Biochemist: The target is a DUF3106 domain-containing protein from Myxococcota, with this sequence: MNGLMEATRQRLEHWETRLQRALTRSSPAAQARIQRELMELWDRKHALPELSEEQLRTLHTHLQREPSEWLRTPMASAA

The starting binder is this nanobody: QVQLQESGGGLVQPGGSLRLSCAASGTIFSLNIMGWYRQAPGKERELVASILSSGNPAYAESVEGRFTISRDNVKNTLYLQMNSLKPEDTAMYYCRDIYDASWGQGTQVTVSS

Structural biologist: All the structures and binding outcomes we discuss are computed predictions, not measurements.

Biochemist: The first trial is N32H+L52H. In the binder, N32 in CDR1 has no steady target contact, while L52 in CDR2 rests against target E16 and Q20. Can the pair be regarded as beneficial for engagement?

Structural biologist: Yes, it is predicted to be beneficial, and it becomes the template, the design that further mutations build on. H32 meets target W42, and H52 hydrogen-bonds to target E16. Binder I33 and Y99 gain contacts with target Q20 and W42 respectively, though binder N56 loses a hydrogen bond to that glutamine. Histidine's polar ring plausibly suits both a tryptophan and a carboxylate, but neither mutation earns the credit alone.

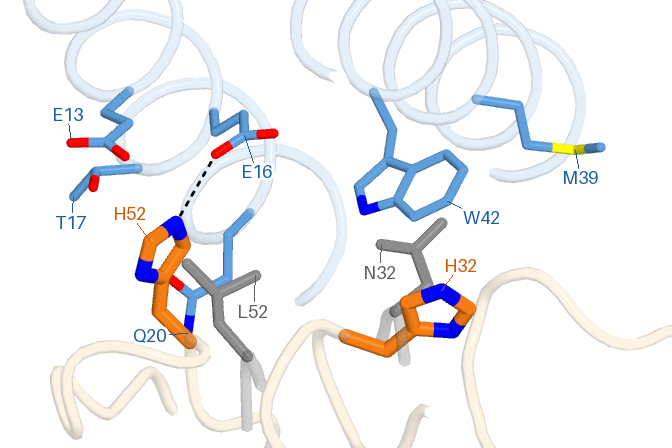
N32H+L52H near target E16, Q20 and W42, with old side chains gray, new ones orange and target residues blue. Each close-up shows one of several predicted models, with close polar atoms joined by dashes; the text counts only contacts that most of the models share.

Biochemist: Binder H52 bonds to target E16, and Y99 in CDR3 lies against target L38, M39 and W42. Judge H52L+Y99R: does binding drop?

Structural biologist: Yes, predicted binding drops. L52 touches target Q20 instead, while R99 keeps target M39 and W42 and forms a salt bridge with D43. Losing the E16 bond and binder H32's contact with the tryptophan may outweigh that bridge.

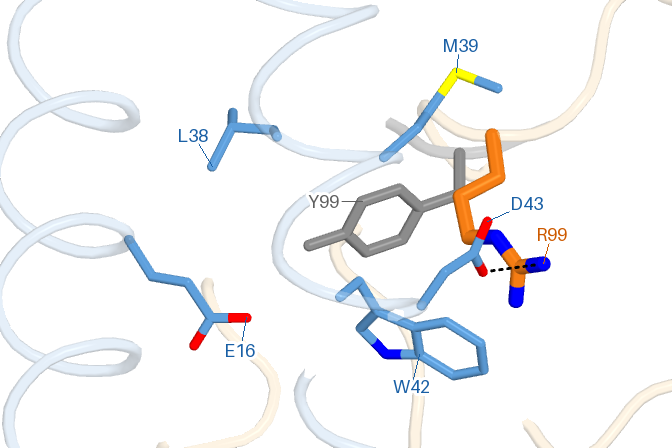
Y99R beside target L38, M39, W42 and D43.

Biochemist: Binder Y59 in CDR2 has a backbone hydrogen bond with target R25. Is Y59L predicted to strengthen or weaken binding?

Structural biologist: Neither; it stays about the same, and the template is kept. L59 only grazes target T24 and R25, suggesting that the bond contributes little.

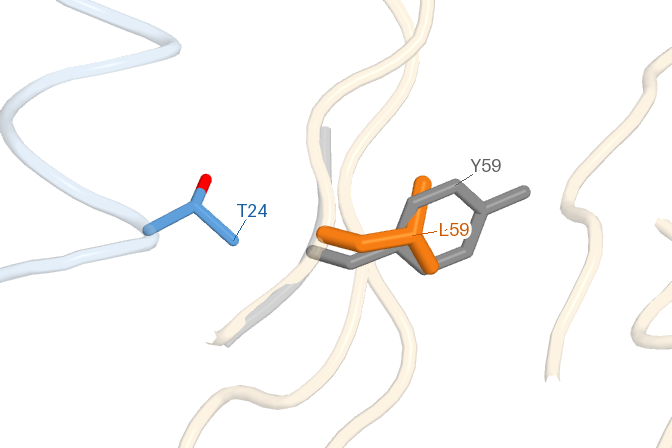
Y59L beside target T24.

Biochemist: Binder I33 in CDR1 touches target Q20 and L38, and H52 bonds to target E16. Can I33M+H52T be regarded as beneficial?

Structural biologist: No, it is predicted to be detrimental. M33 keeps both contacts and reaches target E16, to which binder Y99 now hydrogen-bonds, while T52 merely brushes target Q20. These gains may not replace the histidine's bond, although either mutation could be responsible.

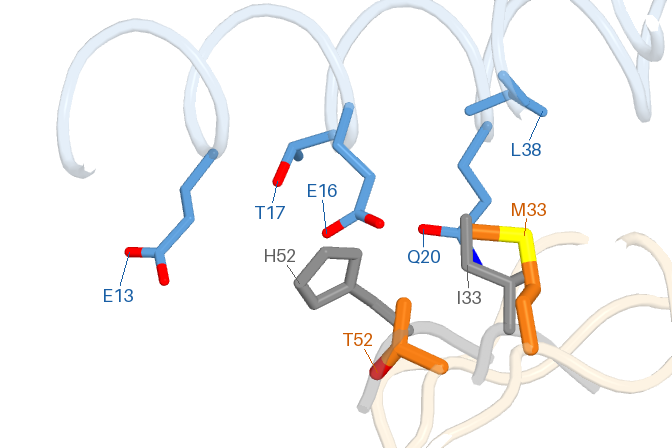
I33M+H52T near target E16, Q20 and L38.

Biochemist: H52I+Y99R replaces the binder's histidine at target E16 and its tyrosine at target L38, M39 and W42. Does binding drop?

Structural biologist: Yes, it drops in the prediction. I52 contacts target Q20, and R99 contacts target M39 and W42 without a salt bridge. Binder I98 gains target Q35. Isoleucine's side chain cannot hydrogen-bond and arginine lacks an aromatic face, so both may contribute.

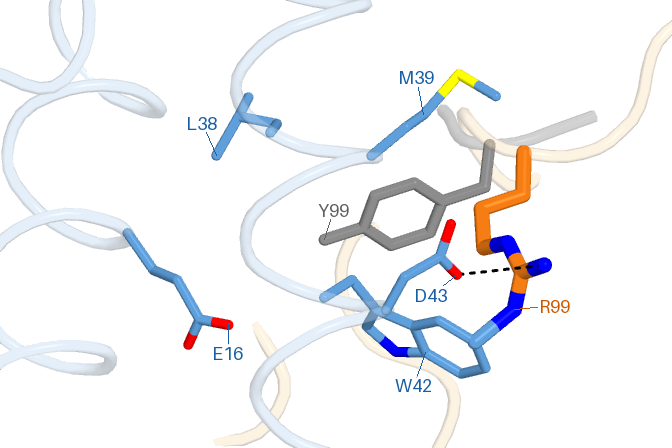
Y99R with target L38, M39, W42 and D43.

Biochemist: Binder S50 in CDR2 hydrogen-bonds to target Q20 and T24. Is S50T predicted to strengthen or weaken binding?

Structural biologist: It is predicted to strengthen it, and T50 joins the template. The hydrogen bonds persist, and the side chain now also fits against both partners. Threonine keeps the hydroxyl and adds a methyl group, which probably fills a little spare room.

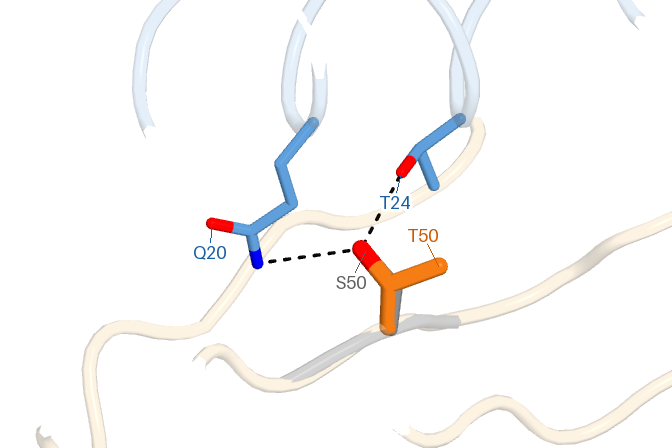
S50T beside target Q20 and T24.

Biochemist: On this template, binder Y59 still has its backbone bond with target R25. Can Y59L be considered beneficial here?

Structural biologist: No, it is predicted to be inconsequential and is not kept. L59 retains the bond, and binder framework residue L47 gains target Q31. A backbone bond need not depend on the side chain, which may explain the tolerance.

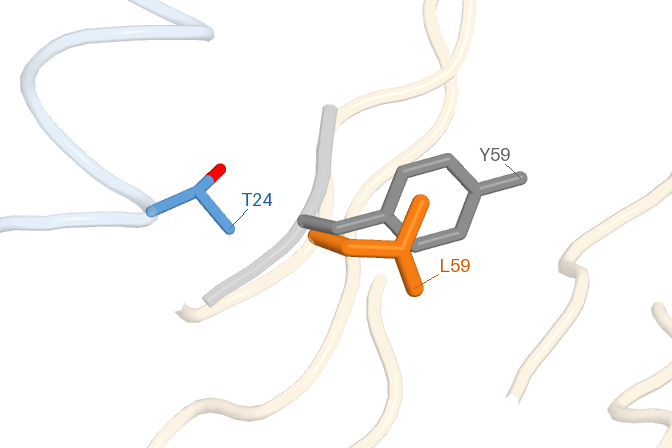
Y59L with target T24.

Biochemist: Binder T50 bonds to target Q20 and T24, and A58, also in CDR2, sits against the same pair. Judge T50D+A58Y: does binding drop?

Structural biologist: Yes, predicted binding drops sharply. The binder cannot be placed reliably, so its new contacts are unknown. A charge and a bulky ring may both be hard to fit against this helix, but their effects cannot be separated.

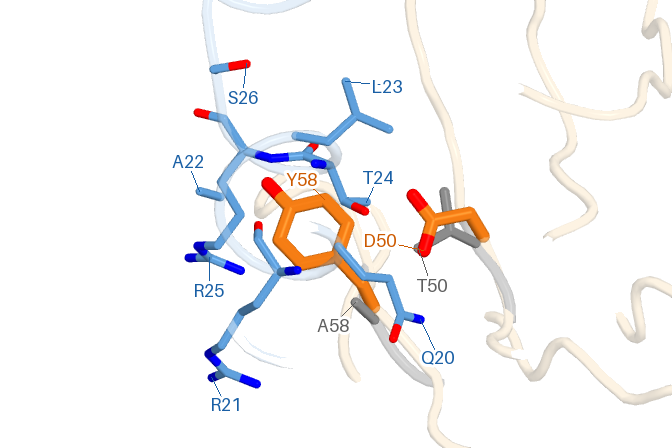
T50D+A58Y laid onto the earlier design's pose, near target Q20, R21 and T24.

Biochemist: Binder I98 in CDR3 leans on target L23. Is I98E expected to strengthen or weaken binding?

Structural biologist: It is expected to weaken it greatly, with no dependable bound arrangement. A likely reason is the cost of taking a carboxylate out of water and setting it beside a leucine.

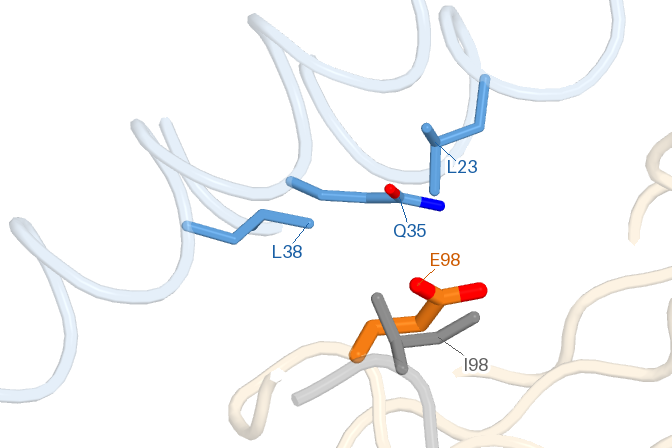
I98E near target L23, Q35 and L38.

Biochemist: Binder I33 contacts target Q20 and L38, while P57 in CDR2 hardly reaches target Q20. Can I33T+P57N be regarded as beneficial?

Structural biologist: No, it is predicted to be strongly detrimental, and the docking becomes uncertain. Threonine offers less nonpolar surface, and removing proline may loosen the backbone; either could matter.

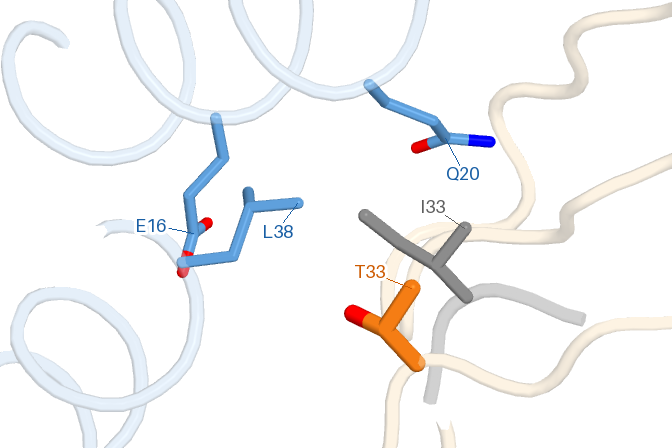
I33T near target E16, Q20 and L38.

Biochemist: Binder I51 in CDR2 only skims target Q20. Judge I51Y: does binding drop?

Structural biologist: No, predicted binding climbs, and Y51 enters the template, although it too only skims that glutamine. Binder H32 gains a hydrogen bond to target E16 and contact with L38, and binder L47 reaches target Q31. Binder I33, I98 and Y99 lose target Q20, L23 and L38 respectively. Tyrosine's own contacts do not explain the gain; it may shift how the loops sit.

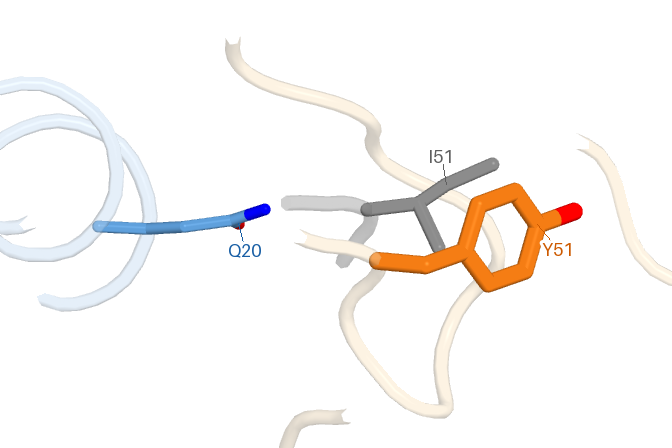
I51Y beside target Q20.

Biochemist: Binder I33 now rests on target L38 alone. Is I33F predicted to strengthen or weaken binding?

Structural biologist: It is predicted to weaken it severely, leaving no trustworthy model of the complex. Phenylalanine is also hydrophobic, so size and shape probably matter here.

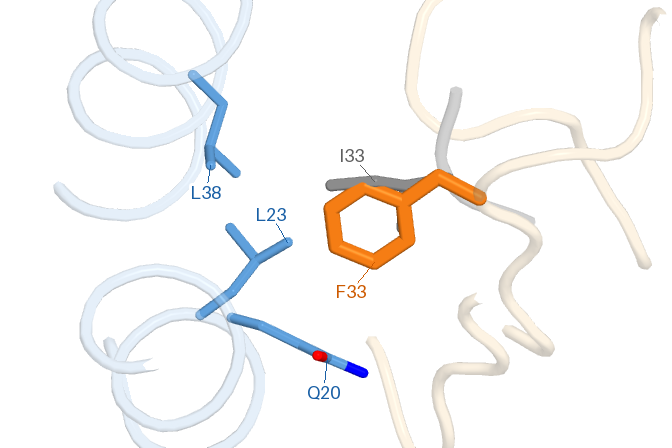
I33F near target Q20, L23 and L38.

Biochemist: Binder A58 lies against target Q20 and T24. Can A58V be regarded as beneficial?

Structural biologist: No, the computed effect is highly detrimental, and no clear binding position emerges. Valine adds only two methyl groups, which suggests very little room between this position and the target helix.

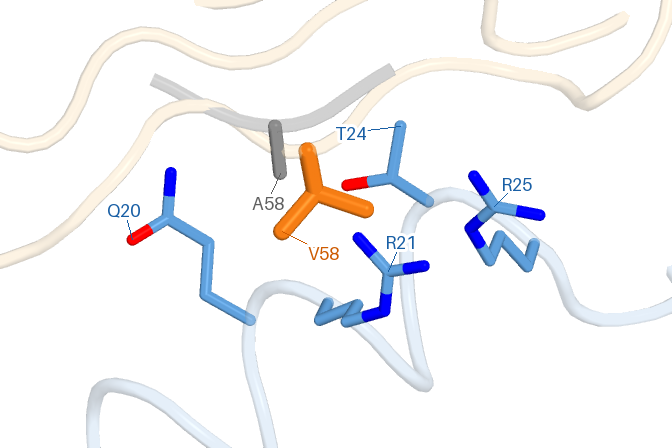
A58V laid onto the earlier design's pose, near target Q20, R21, T24 and R25.

Biochemist: Binder I33 touches target L38, and S53 in CDR2 just brushes target W42. Judge I33P+S53R: does binding drop?

Structural biologist: Yes, predicted binding drops steeply, and the placement is too uncertain to read contacts from. Proline may distort the backbone, or arginine may crowd the tryptophan.

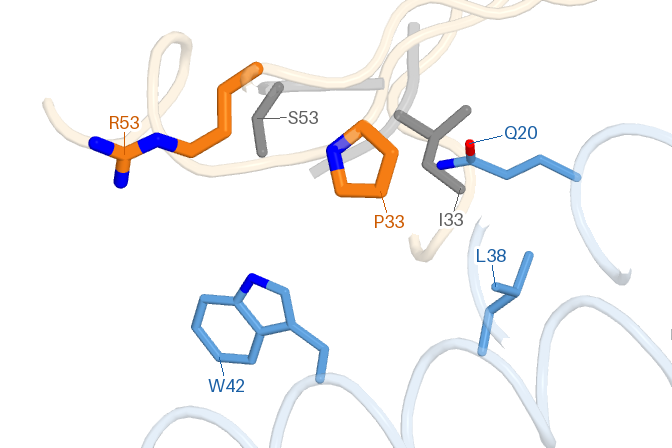
I33P+S53R near target Q20, L38 and W42.

Biochemist: With Y51 in the template, binder Y59 keeps its backbone bond to target R25. Is Y59L predicted to strengthen or weaken binding now?

Structural biologist: Neither; predicted binding stays about the same, and Y59 remains. L59 makes only glancing contact with target T24 and R25, so again the tyrosine seems dispensable.

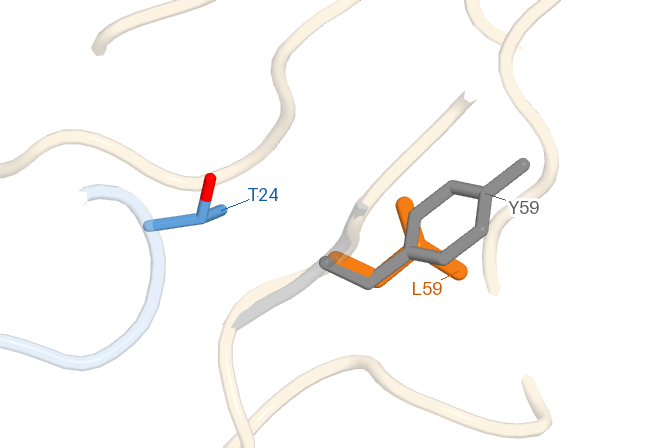
Y59L next to target T24.

Biochemist: Binder A58 meets target Q20 and T24, whereas D100 in CDR3 has no lasting target contact. Can A58V+D100S be considered beneficial?

Structural biologist: No, it is predicted to be very detrimental, with no reliable fit. A58V does similar damage alone, so crowding there could suffice, and D100S shows no sign of rescuing it.

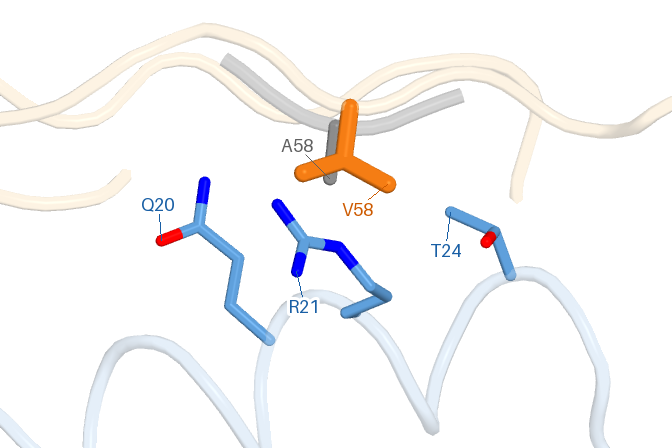
A58V near target Q20, R21 and T24.

Biochemist: Binder H32 bonds to target E16 and touches L38 and W42, while binder I33 shares that leucine. Judge H32F+I33V: does binding drop?

Structural biologist: Yes, modelled binding drops a long way, and the binder's position is unresolved. Phenylalanine cannot make histidine's hydrogen bond, and valine shortens the neighbouring side chain. Either loss could be the cause.

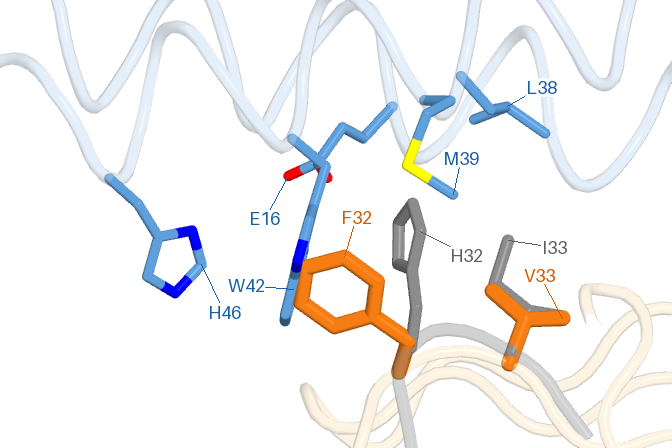
H32F+I33V laid onto the earlier design's pose, near target E16, L38 and W42.

Biochemist: Binder T50 hydrogen-bonds to target Q20 and T24 and nestles against the latter. Is T50H predicted to strengthen or weaken binding?

Structural biologist: It is predicted to weaken it greatly, with no convincing complex. The ring is probably too large to reproduce the bonds made by the small hydroxyl side chains of serine and threonine.

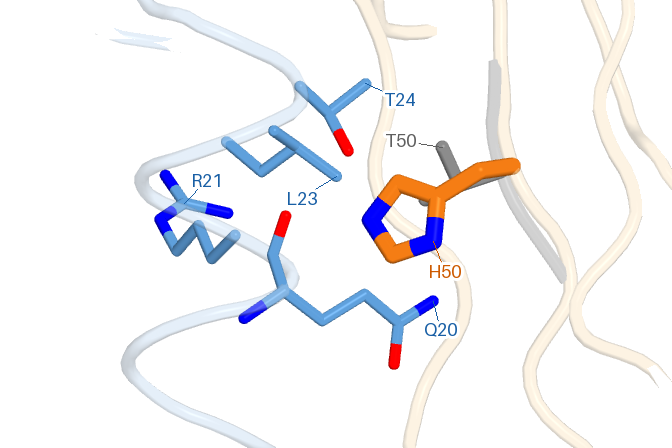
T50H laid onto the earlier design's pose, near target Q20, R21, L23 and T24.

Biochemist: Which design comes out best overall?

Structural biologist: The one carrying N32H+S50T+I51Y+L52H, which has a confidently modelled interface and far better predicted binding than the start. Its sequence is: QVQLQESGGGLVQPGGSLRLSCAASGTIFSLHIMGWYRQAPGKERELVATYHSSGNPAYAESVEGRFTISRDNVKNTLYLQMNSLKPEDTAMYYCRDIYDASWGQGTQVTVSS

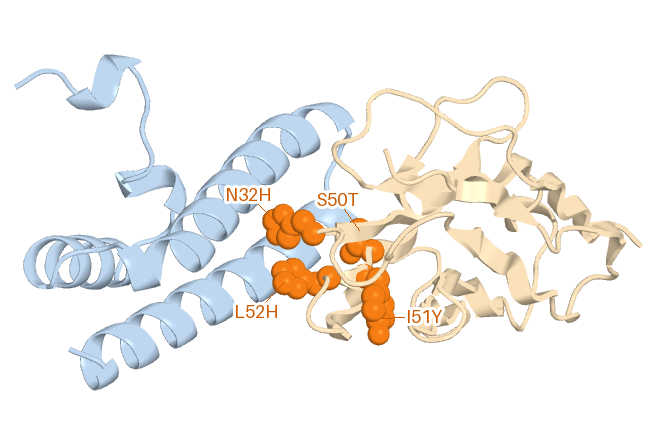
The whole final complex, with the target pale blue, the binder pale orange and side chains that differ from the start as orange spheres.

Biochemist: What does this target want from a binder?

Structural biologist: The predictions favor small side chains against the helix bearing target Q20 and T24: threonine at binder position 50 for hydrogen bonds and close fit, and alanine at 58. Binder N56 also bonds to target Q20. They favor histidines together at 32 and 52, both bonding to target E16, and tyrosine at 51, whose benefit appears indirect.

The target's nonpolar surface is met by binder H32 and I33 at target L38, binder L47 at target L23, and binder Y99 at target M39. Binder I98 lies against target Q35, while framework E61 and E64 form salt bridges with target R25, though no trial tests those bridges. Binder position 59 accepts leucine without benefit.

The clearest things to avoid, according to the predictions, are extra bulk at binder positions 50 and 58, phenylalanine at 33 and glutamate at 98. Other replacements of I33, and those of H32, H52 and Y99, fare worse too, but appear only in pairs, so the case for keeping each rests on less direct evidence.